The binder covers a patch on a Dabb family protein from a Nitrospinota bacterium, where a helical stretch runs into a neighbouring strand. Charged side chains lie among hydrophobic ones across this surface. The binder is an 89-residue minibinder that meets it with its third and fourth helices and its tail. All structures and effects on binding here are computed estimates, untested by experiment.

Target sequence, possibly one domain of the protein: MIRHVVLFKLKEGFGPEHGKRLADALTALKGSTGGLMVECETGLDVVRGGNSYDLALNTVFRSVGDLEKYRVHPEHKKVLELIGELCSTRCAVDYEIKAG

Starting binder: QSRYERNRRKVKRLKRELDELYAVLGVGSPYRELKAHIDRMIARGEYSNESIGALENRAIYLLSKGNPAEKKFYSAFLDLFFRNFGSSA

Predicted starting complex, target first:
């Protein structure tokens, strides 16, 4: 299985309401992408340290193939537009995990 | 094959696919923006994962700012991008 983790930074001028809007849009992808996501969790940062990002997405897919289907899914593309609007940067890692 | 050469081939393939996308959709401003970025990468030999990610981020940013026809173009370009590199957003 593949764990897909993304951290997001909001652009200057955006705050908790914008972070929540993005978190809700990302969480909705579990239901709207046809069962591609085995797990989906979002969380707003609560530490607000010098090295902190603003929001995390943590997801699990059955395979790299399902992750690829997710990336081109129309609903994911709508969230990409929101990411482009709200975020200054993001980073990601995709790694193999044992099937549960 | 090295990661550099693999990425170089994929960037050049993506450039050809971008030309084909423009031939189909005909939206000039998105084409010129993306072509200029890719041409700079090729001219400078910039094929690191960081350079590939910067192209992805530029396309996603432009997608967010585009009118409906431009958004369609950038969305289609991102499909091509993800097929070549398999990167995440």
């Amino acid at each position: 299985m593949i764990r897909h983790v993304v951290l997001f930074k909001l652009k200057e001028g955006f705050g908790p309401e914008h972070g929540k809007r993005l978190a809700d849009a990302l969480t909705a992808l579990k239901g709207s992408t046809g069962g591609l996501m085995v797990e989906c969790e979002t969380g707003l940062d609560v530490v607000r340290g010098g090295n902190s990002y603003d929001l995390a997405l943590n997801t699990v897919f059955r395979s790299v193939g399902d992750l690829e289907k997710y990336r081109v899914h129309p609903e994911h593309k709508k969230v990409l537009e929101l990411i482009g609007e709200l975020c200054s940067t993001r980073c990601a890692v995709d790694y193999e995990i044992k099937a549960g | 094959q090295s990661r550099y050469e693999r990425n170089r081939r994929k960037v050049k393939r993506l450039k050809r696919e971008l030309d084909e996308l423009y031939a189909v959709l005909g939206v000039g401003s998105p084409y010129r923006e993306l072509k200029a970025h890719i041409d700079r990468m090729i001219a400078r030999g910039e094929y690191s994962n960081e350079s590939i990610g910067a192209l992805e981020n530029r396309a996603i940013y432009l997608l967010s700012k585009g009118n409906p026809a431009e958004k369609k173009f950038y969305s289609a370009f991102l499909d091509l991008f993800f097929r070549n590199f398999g990167s995440s957003a």

Each candidate is compared with the parent, the best design up to that point.

The first candidate has asparagine in place of Gly53, a third-helix residue with no steady target contact. Binding is predicted to stay about the same, and the parent is kept. Asn53 hydrogen-bonds to the backbone of the target's Arg90, and the binder's Ile60 picks up the target's Ile83, but these contacts bring no clear gain.

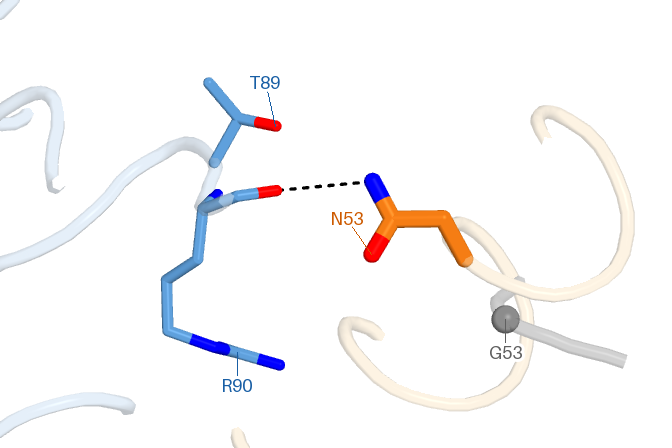
Asparagine in place of Gly53 near the target's Thr89 and Arg90, with the old side chain gray, the new one orange and target residues blue. Each close-up shows one of several predicted models, with close polar atoms joined by dashes; the text follows the consensus of the predictions, so the two can differ.

Next come glutamine in place of Asn57 and methionine in place of Ile60, both on the third helix. Asn57 hydrogen-bonds to the target's Arg90, and Ile60 rests against its Leu80. The pair is predicted to stabilize the complex, and this candidate becomes the parent. Gln57 keeps the Arg90 bond, adds one to the target's Cys87 backbone and leans on its Ser88, while Met60 spans the target's Leu80, Ile83 and Arg90. Contact with the target's Gly84 passes from the binder's Ser64 to Tyr61. Longer side chains probably reach more of the surface, though neither mutation can be credited alone.

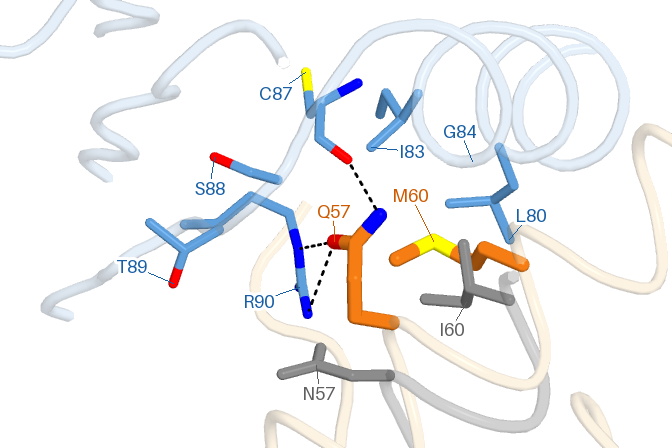
Glutamine in place of Asn57 and methionine in place of Ile60, with the target's Leu80, Ile83, Cys87, Ser88 and Arg90.

On the fourth helix, one candidate puts lysine in place of Leu78, which only grazes the target's Leu80. It is predicted to diminish binding sharply. The model finds no reliable arrangement of the two chains. So faint a contact hardly explains the loss; the leucine may support the binder's own fold, or a positive charge may be unwelcome near the target's Lys77.

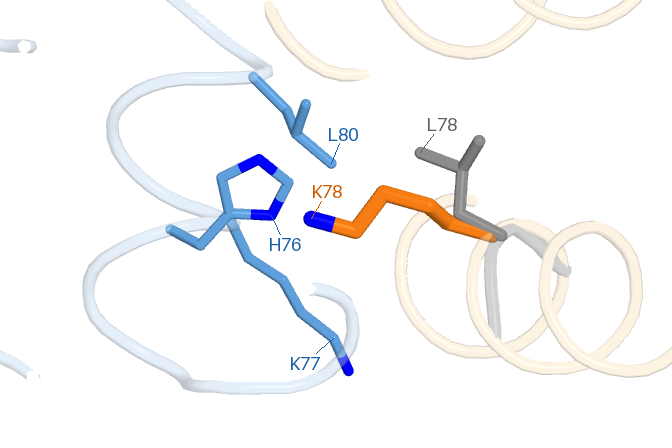
Lysine in place of Leu78, overlaid on the parent's pose, with the target's His76, Lys77 and Leu80.

A turn further along, lysine goes in place of Phe82, whose ring lies against the target's Arg71 and Leu80. This is predicted to destabilize the complex severely, and no trustworthy pose emerges. Lysine probably cannot replace the ring's broad nonpolar surface, and it brings a like charge toward that arginine.

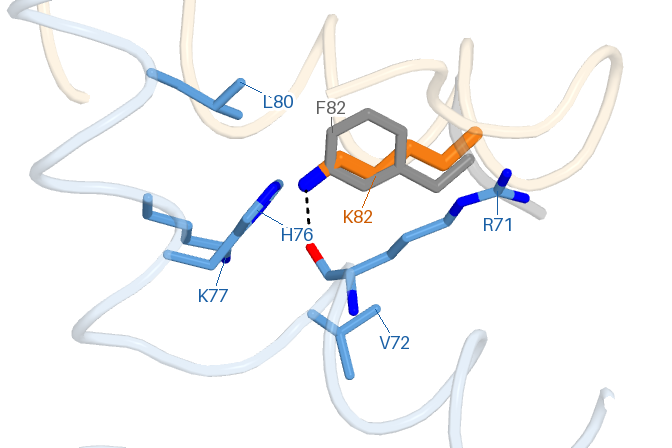
Lysine in place of Phe82, with the target's Arg71, Val72, Lys77 and Leu80.

Another candidate combines lysine in place of Leu63, on the third helix, with glutamine in place of Ser75, on the fourth. Leu63 sits against the target's Leu80 and Glu81, and Ser75 hydrogen-bonds to its Lys77. Together they are predicted to diminish binding greatly. The binder's placement becomes uncertain. Lost hydrophobic packing or crowding at the serine's site could each be responsible.

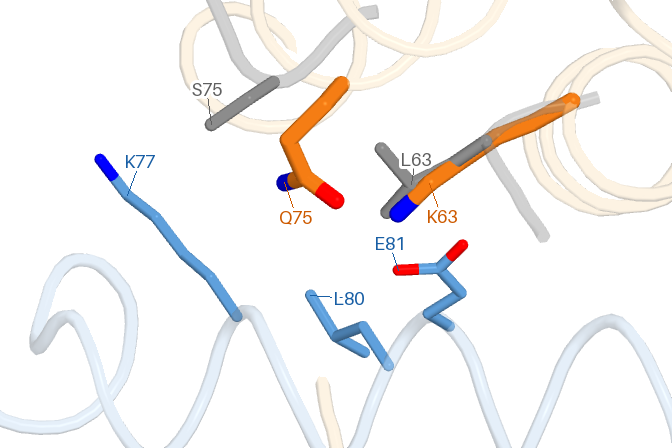
Lysine in place of Leu63 and glutamine in place of Ser75, with the target's Lys77, Leu80 and Glu81.

In the tail, arginine is tried in place of Ser87, which touches the target's Arg71. The mutation is predicted to destabilize the complex, so the parent stands. The new side chain only brushes Arg71, and the binder's Leu63 loses the target's Leu80. Repulsion between the arginines is a plausible cause.

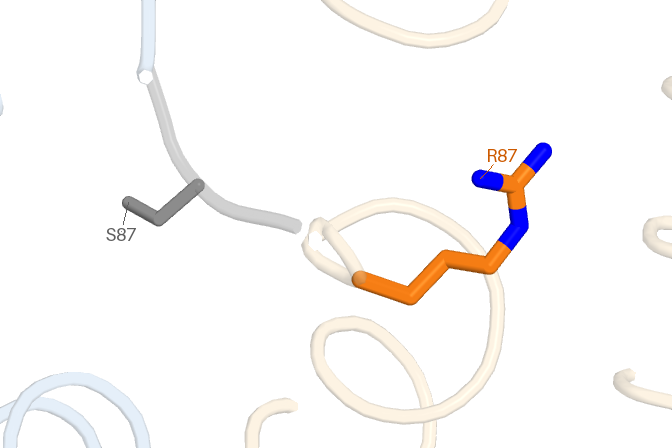
Arginine in place of Ser87, with the parent overlaid on the new pose and no target residue close enough to draw.

The next candidate has arginine in place of Asn7, a first-helix residue with no lasting target contact. It is predicted to boost binding and takes over as the parent. Arg7 makes no steady contact either, so the interface does not explain the gain. Arginine favors helices more than asparagine does and may steady the binder's fold.

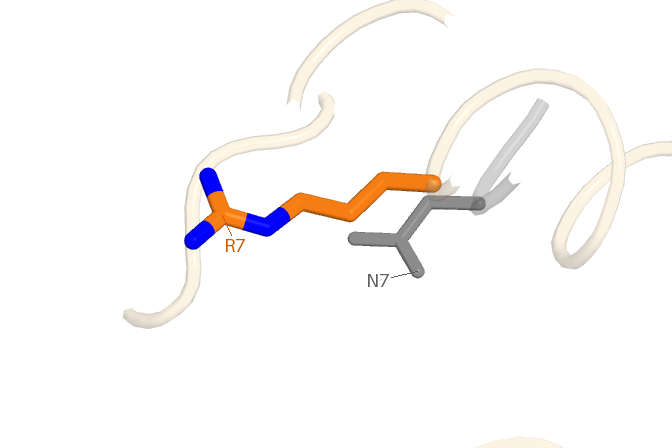
Arginine in place of Asn7, with no target residue near enough to be shown.

Asparagine in place of Leu63 changes only the binder residue that rests on the target's Leu80 and Glu81. The candidate is predicted to destabilize the complex heavily. Asn63 leaves Leu80 and scarcely reaches Glu81. Other third-helix contacts of the current parent go too: the Gly53 backbone bond to the target's Arg90, the Gln57 bond to its Ile83 backbone, and Tyr61 against its Gly84. Leucine's nonpolar bulk seems to seat the helix, which would also fit the earlier candidate with lysine here.

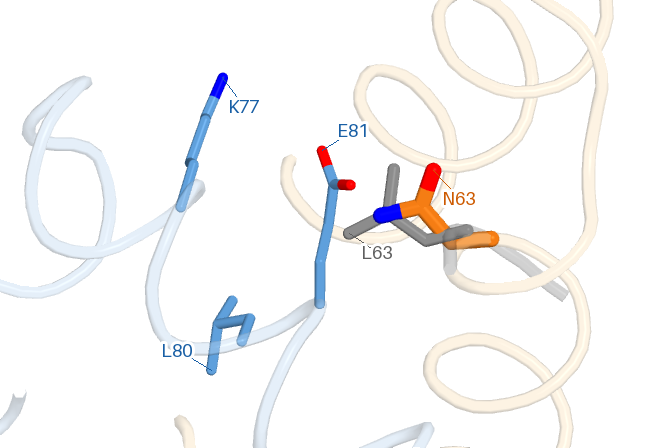
Asparagine in place of Leu63, with the target's Lys77, Leu80 and Glu81.

Charges change with lysine in place of Glu56 and glutamate in place of Ser75. Glu56, on the third helix, forms a salt bridge with the target's Arg90, while Ser75 bonds to its Lys77. This combination is predicted to diminish binding steeply. No dependable pose is found. Lys56 would likely repel Arg90, and Glu75 might pair with Lys77 but also lies near the target's Glu81. Their separate effects are unknown.

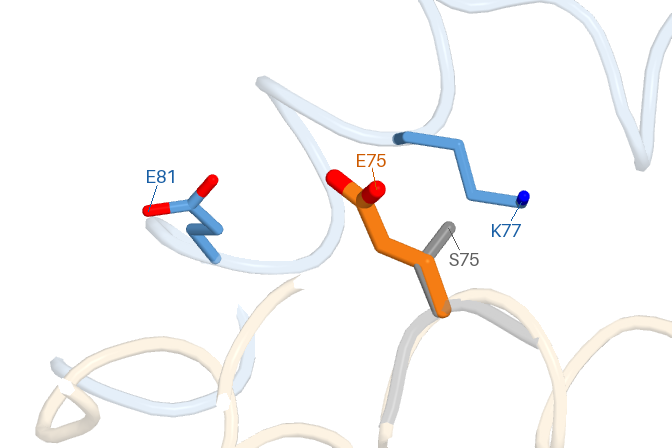
Glutamate in place of Ser75, overlaid on the parent's pose, with the target's Lys77 and Glu81.

Arginine in place of Gln57 is then paired with aspartate in place of Ala89, at the tail's end. Gln57 bonds to the backbone of the target's Ile83 and Cys87, lies against its Ser88, and both touches and bonds to its Arg90. The Ala89 backbone bonds to the target's His4 and His76. These mutations are predicted to destabilize the complex badly, and the model cannot settle on a pose. Arg57 may repel Arg90, and Asp89 may fit poorly among nearby nonpolar residues, but the blame cannot be divided.

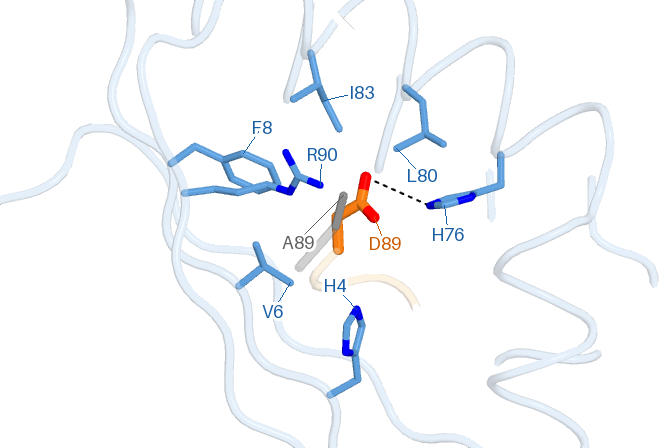
Aspartate in place of Ala89, with the target's His4, Val6, His76, Leu80, Ile83 and Arg90.

A further candidate has only lysine in place of Gln57, the residue linking the target's Ile83, Cys87, Ser88 and Arg90. It is predicted to diminish binding by a wide margin. The docking is again unreliable. Glutamine's amide both donates and accepts hydrogen bonds, whereas lysine only donates and would carry a positive charge beside Arg90, probably a poor match.

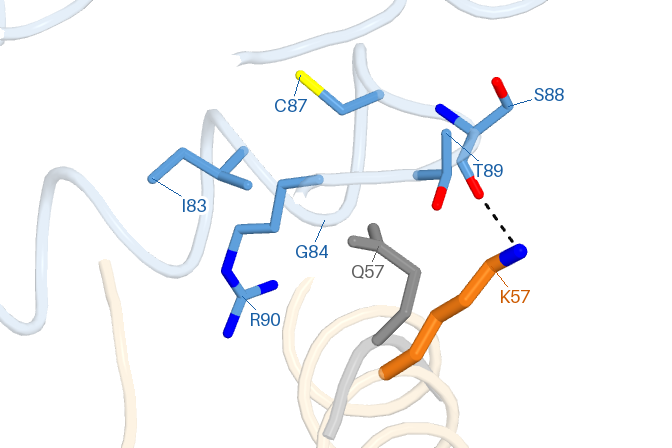
Lysine in place of Gln57, with the target's Ile83, Cys87, Ser88 and Arg90.

Tyrosine in place of Phe82 adds a hydroxyl to the ring that contacts the target's Arg71 and Leu80. The change is predicted to destabilize the complex strongly. Tyr82 keeps Leu80 but loses Arg71, and the target's Arg90 loses its bond to the binder's Gly53 and its packing with Gln57. The site may have no room for a polar tip, so that the binder shifts.

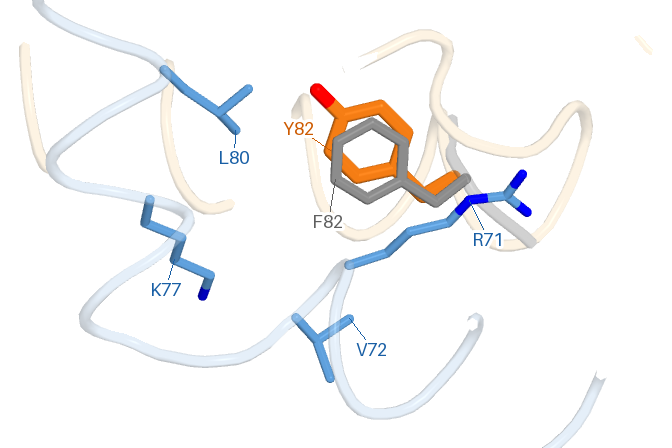
Tyrosine in place of Phe82, with the target's Arg71, Val72, Lys77 and Leu80.

Alanine in place of Gln57 trims away the amide that bonds to the target's Ile83, Cys87 and Arg90. It is predicted to diminish binding drastically. Ala57 makes only glancing contact with Arg90, and the binder's Gly53 and Tyr61 lose the target's Arg90 and Gly84, respectively. Since alanine adds no charge, repulsion cannot explain every loss at this position; glutamine's reach and hydrogen bonding probably matter in themselves.

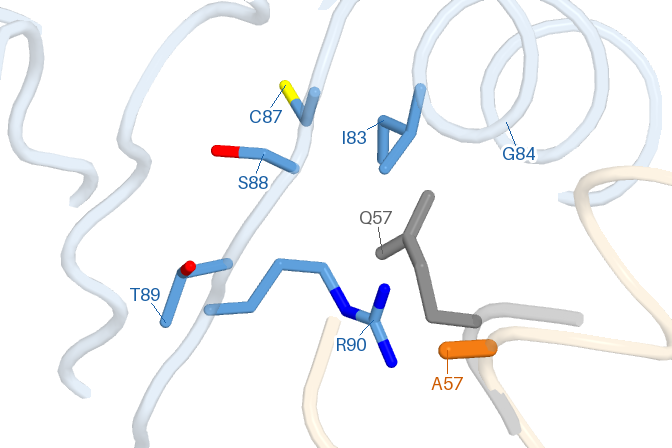
Alanine in place of Gln57, with the target's Ile83, Gly84, Cys87, Ser88 and Arg90.

With glutamate in place of Phe82, an acid replaces the ring lying on the target's Arg71 and Leu80. This is predicted to destabilize the complex greatly. Glu82 touches Arg71 without forming a salt bridge and gives up Leu80. The binder's Gly53 loses its bond to the target's Arg90, and Gln57 loses both its packing there and its bond to the target's Ile83. Taken with lysine and tyrosine, this suggests a site suited to a wholly nonpolar ring.

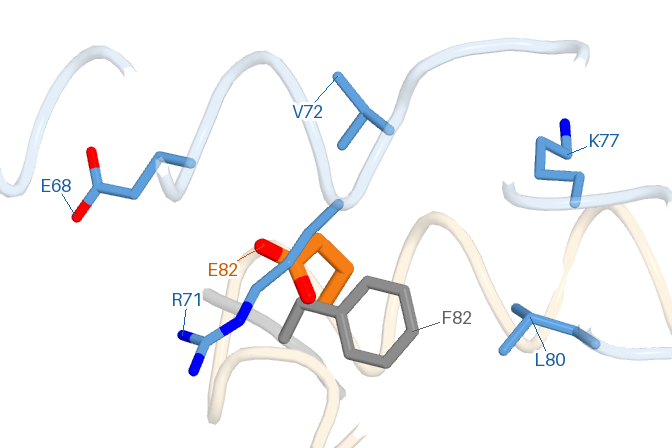
Glutamate in place of Phe82, with the target's Glu68, Arg71, Val72 and Leu80.

On the third helix, glutamine goes in place of Ser64, which touches the target's Glu81. The mutation is predicted to diminish binding. Gln64 keeps Glu81 and also reaches the target's Glu85, so lost contact is not the explanation. The larger side chain may crowd the facing helix while gaining no hydrogen bond.

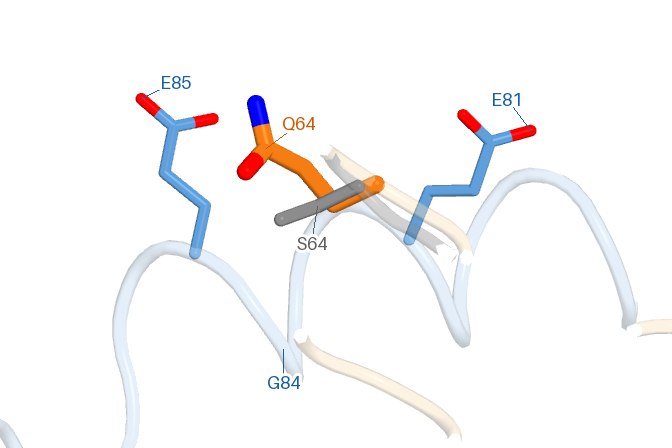
Glutamine in place of Ser64, with the target's Glu81, Gly84 and Glu85.

Asparagine in place of Gly53 returns, now in a parent where the glycine's backbone bonds to the target's Arg90. This time it is predicted to stabilize the complex, and the candidate becomes the parent. Asn53 retains that bond and adds others to the target's Thr89 and Arg90, including the Arg90 backbone. The mutations adopted since its first appearance may position the helix so that the amide can engage the strand more fully.

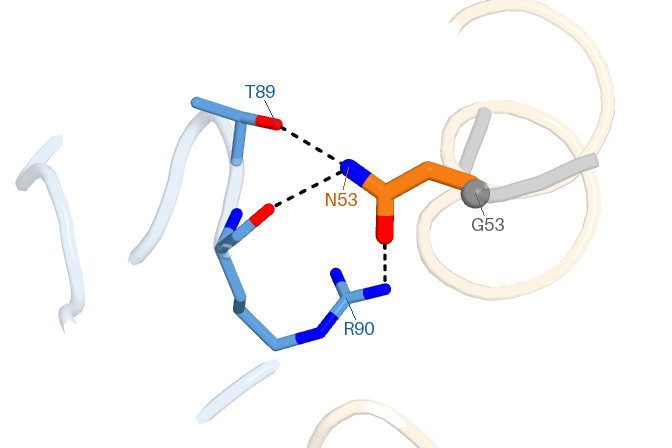
Asparagine in place of Gly53 in the later parent, with the target's Thr89 and Arg90.

That candidate is the best overall, carrying Arg7, Asn53, Gln57 and Met60. Its interface is modelled with confidence, and it is predicted to bind far better than the starting design.

Final binder: QSRYERRRRKVKRLKRELDELYAVLGVGSPYRELKAHIDRMIARGEYSNESINALEQRAMYLLSKGNPAEKKFYSAFLDLFFRNFGSSA

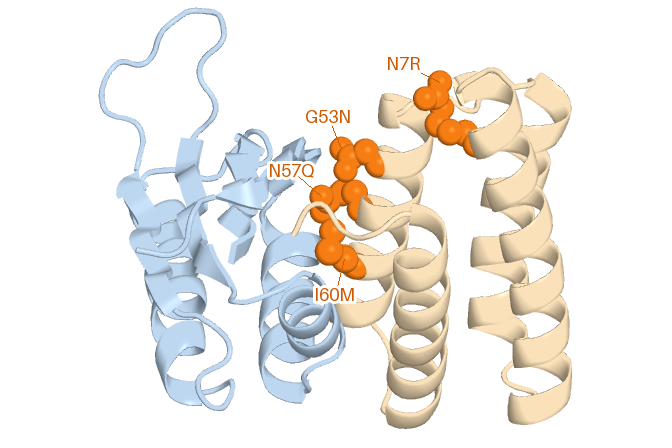
The whole final complex, target pale blue and binder pale orange, with side chains that differ from the start as orange spheres.

The predictions favor a binder that surrounds the target's Arg90 and the adjoining backbone with hydrogen-bonding partners: neutral amides at binder positions 53 and 57, and an acid at 56. Beside this polar group, the target's Leu80 and Ile83 suit nonpolar side chains, with methionine at binder position 60, phenylalanine at 82 bridging Leu80 and Arg71, and leucine at 63 toward the target's Glu81. The binder's Lys71 and Asp79 form salt bridges with the target's Glu81 and Lys77, respectively, although neither is varied here. Away from the interface, the models prefer arginine to asparagine at binder position 7, and keep leucine at the marginal position 78.

The predictions also favor leaving serine at binder position 64, and are consistent with keeping it at 75, which changes only alongside other mutations. They argue against positive charge facing the target's Arg71 or Arg90, against cutting Gln57 down to alanine, and against polar or charged replacements for the binder's Leu63 and Phe82, even one as close as tyrosine.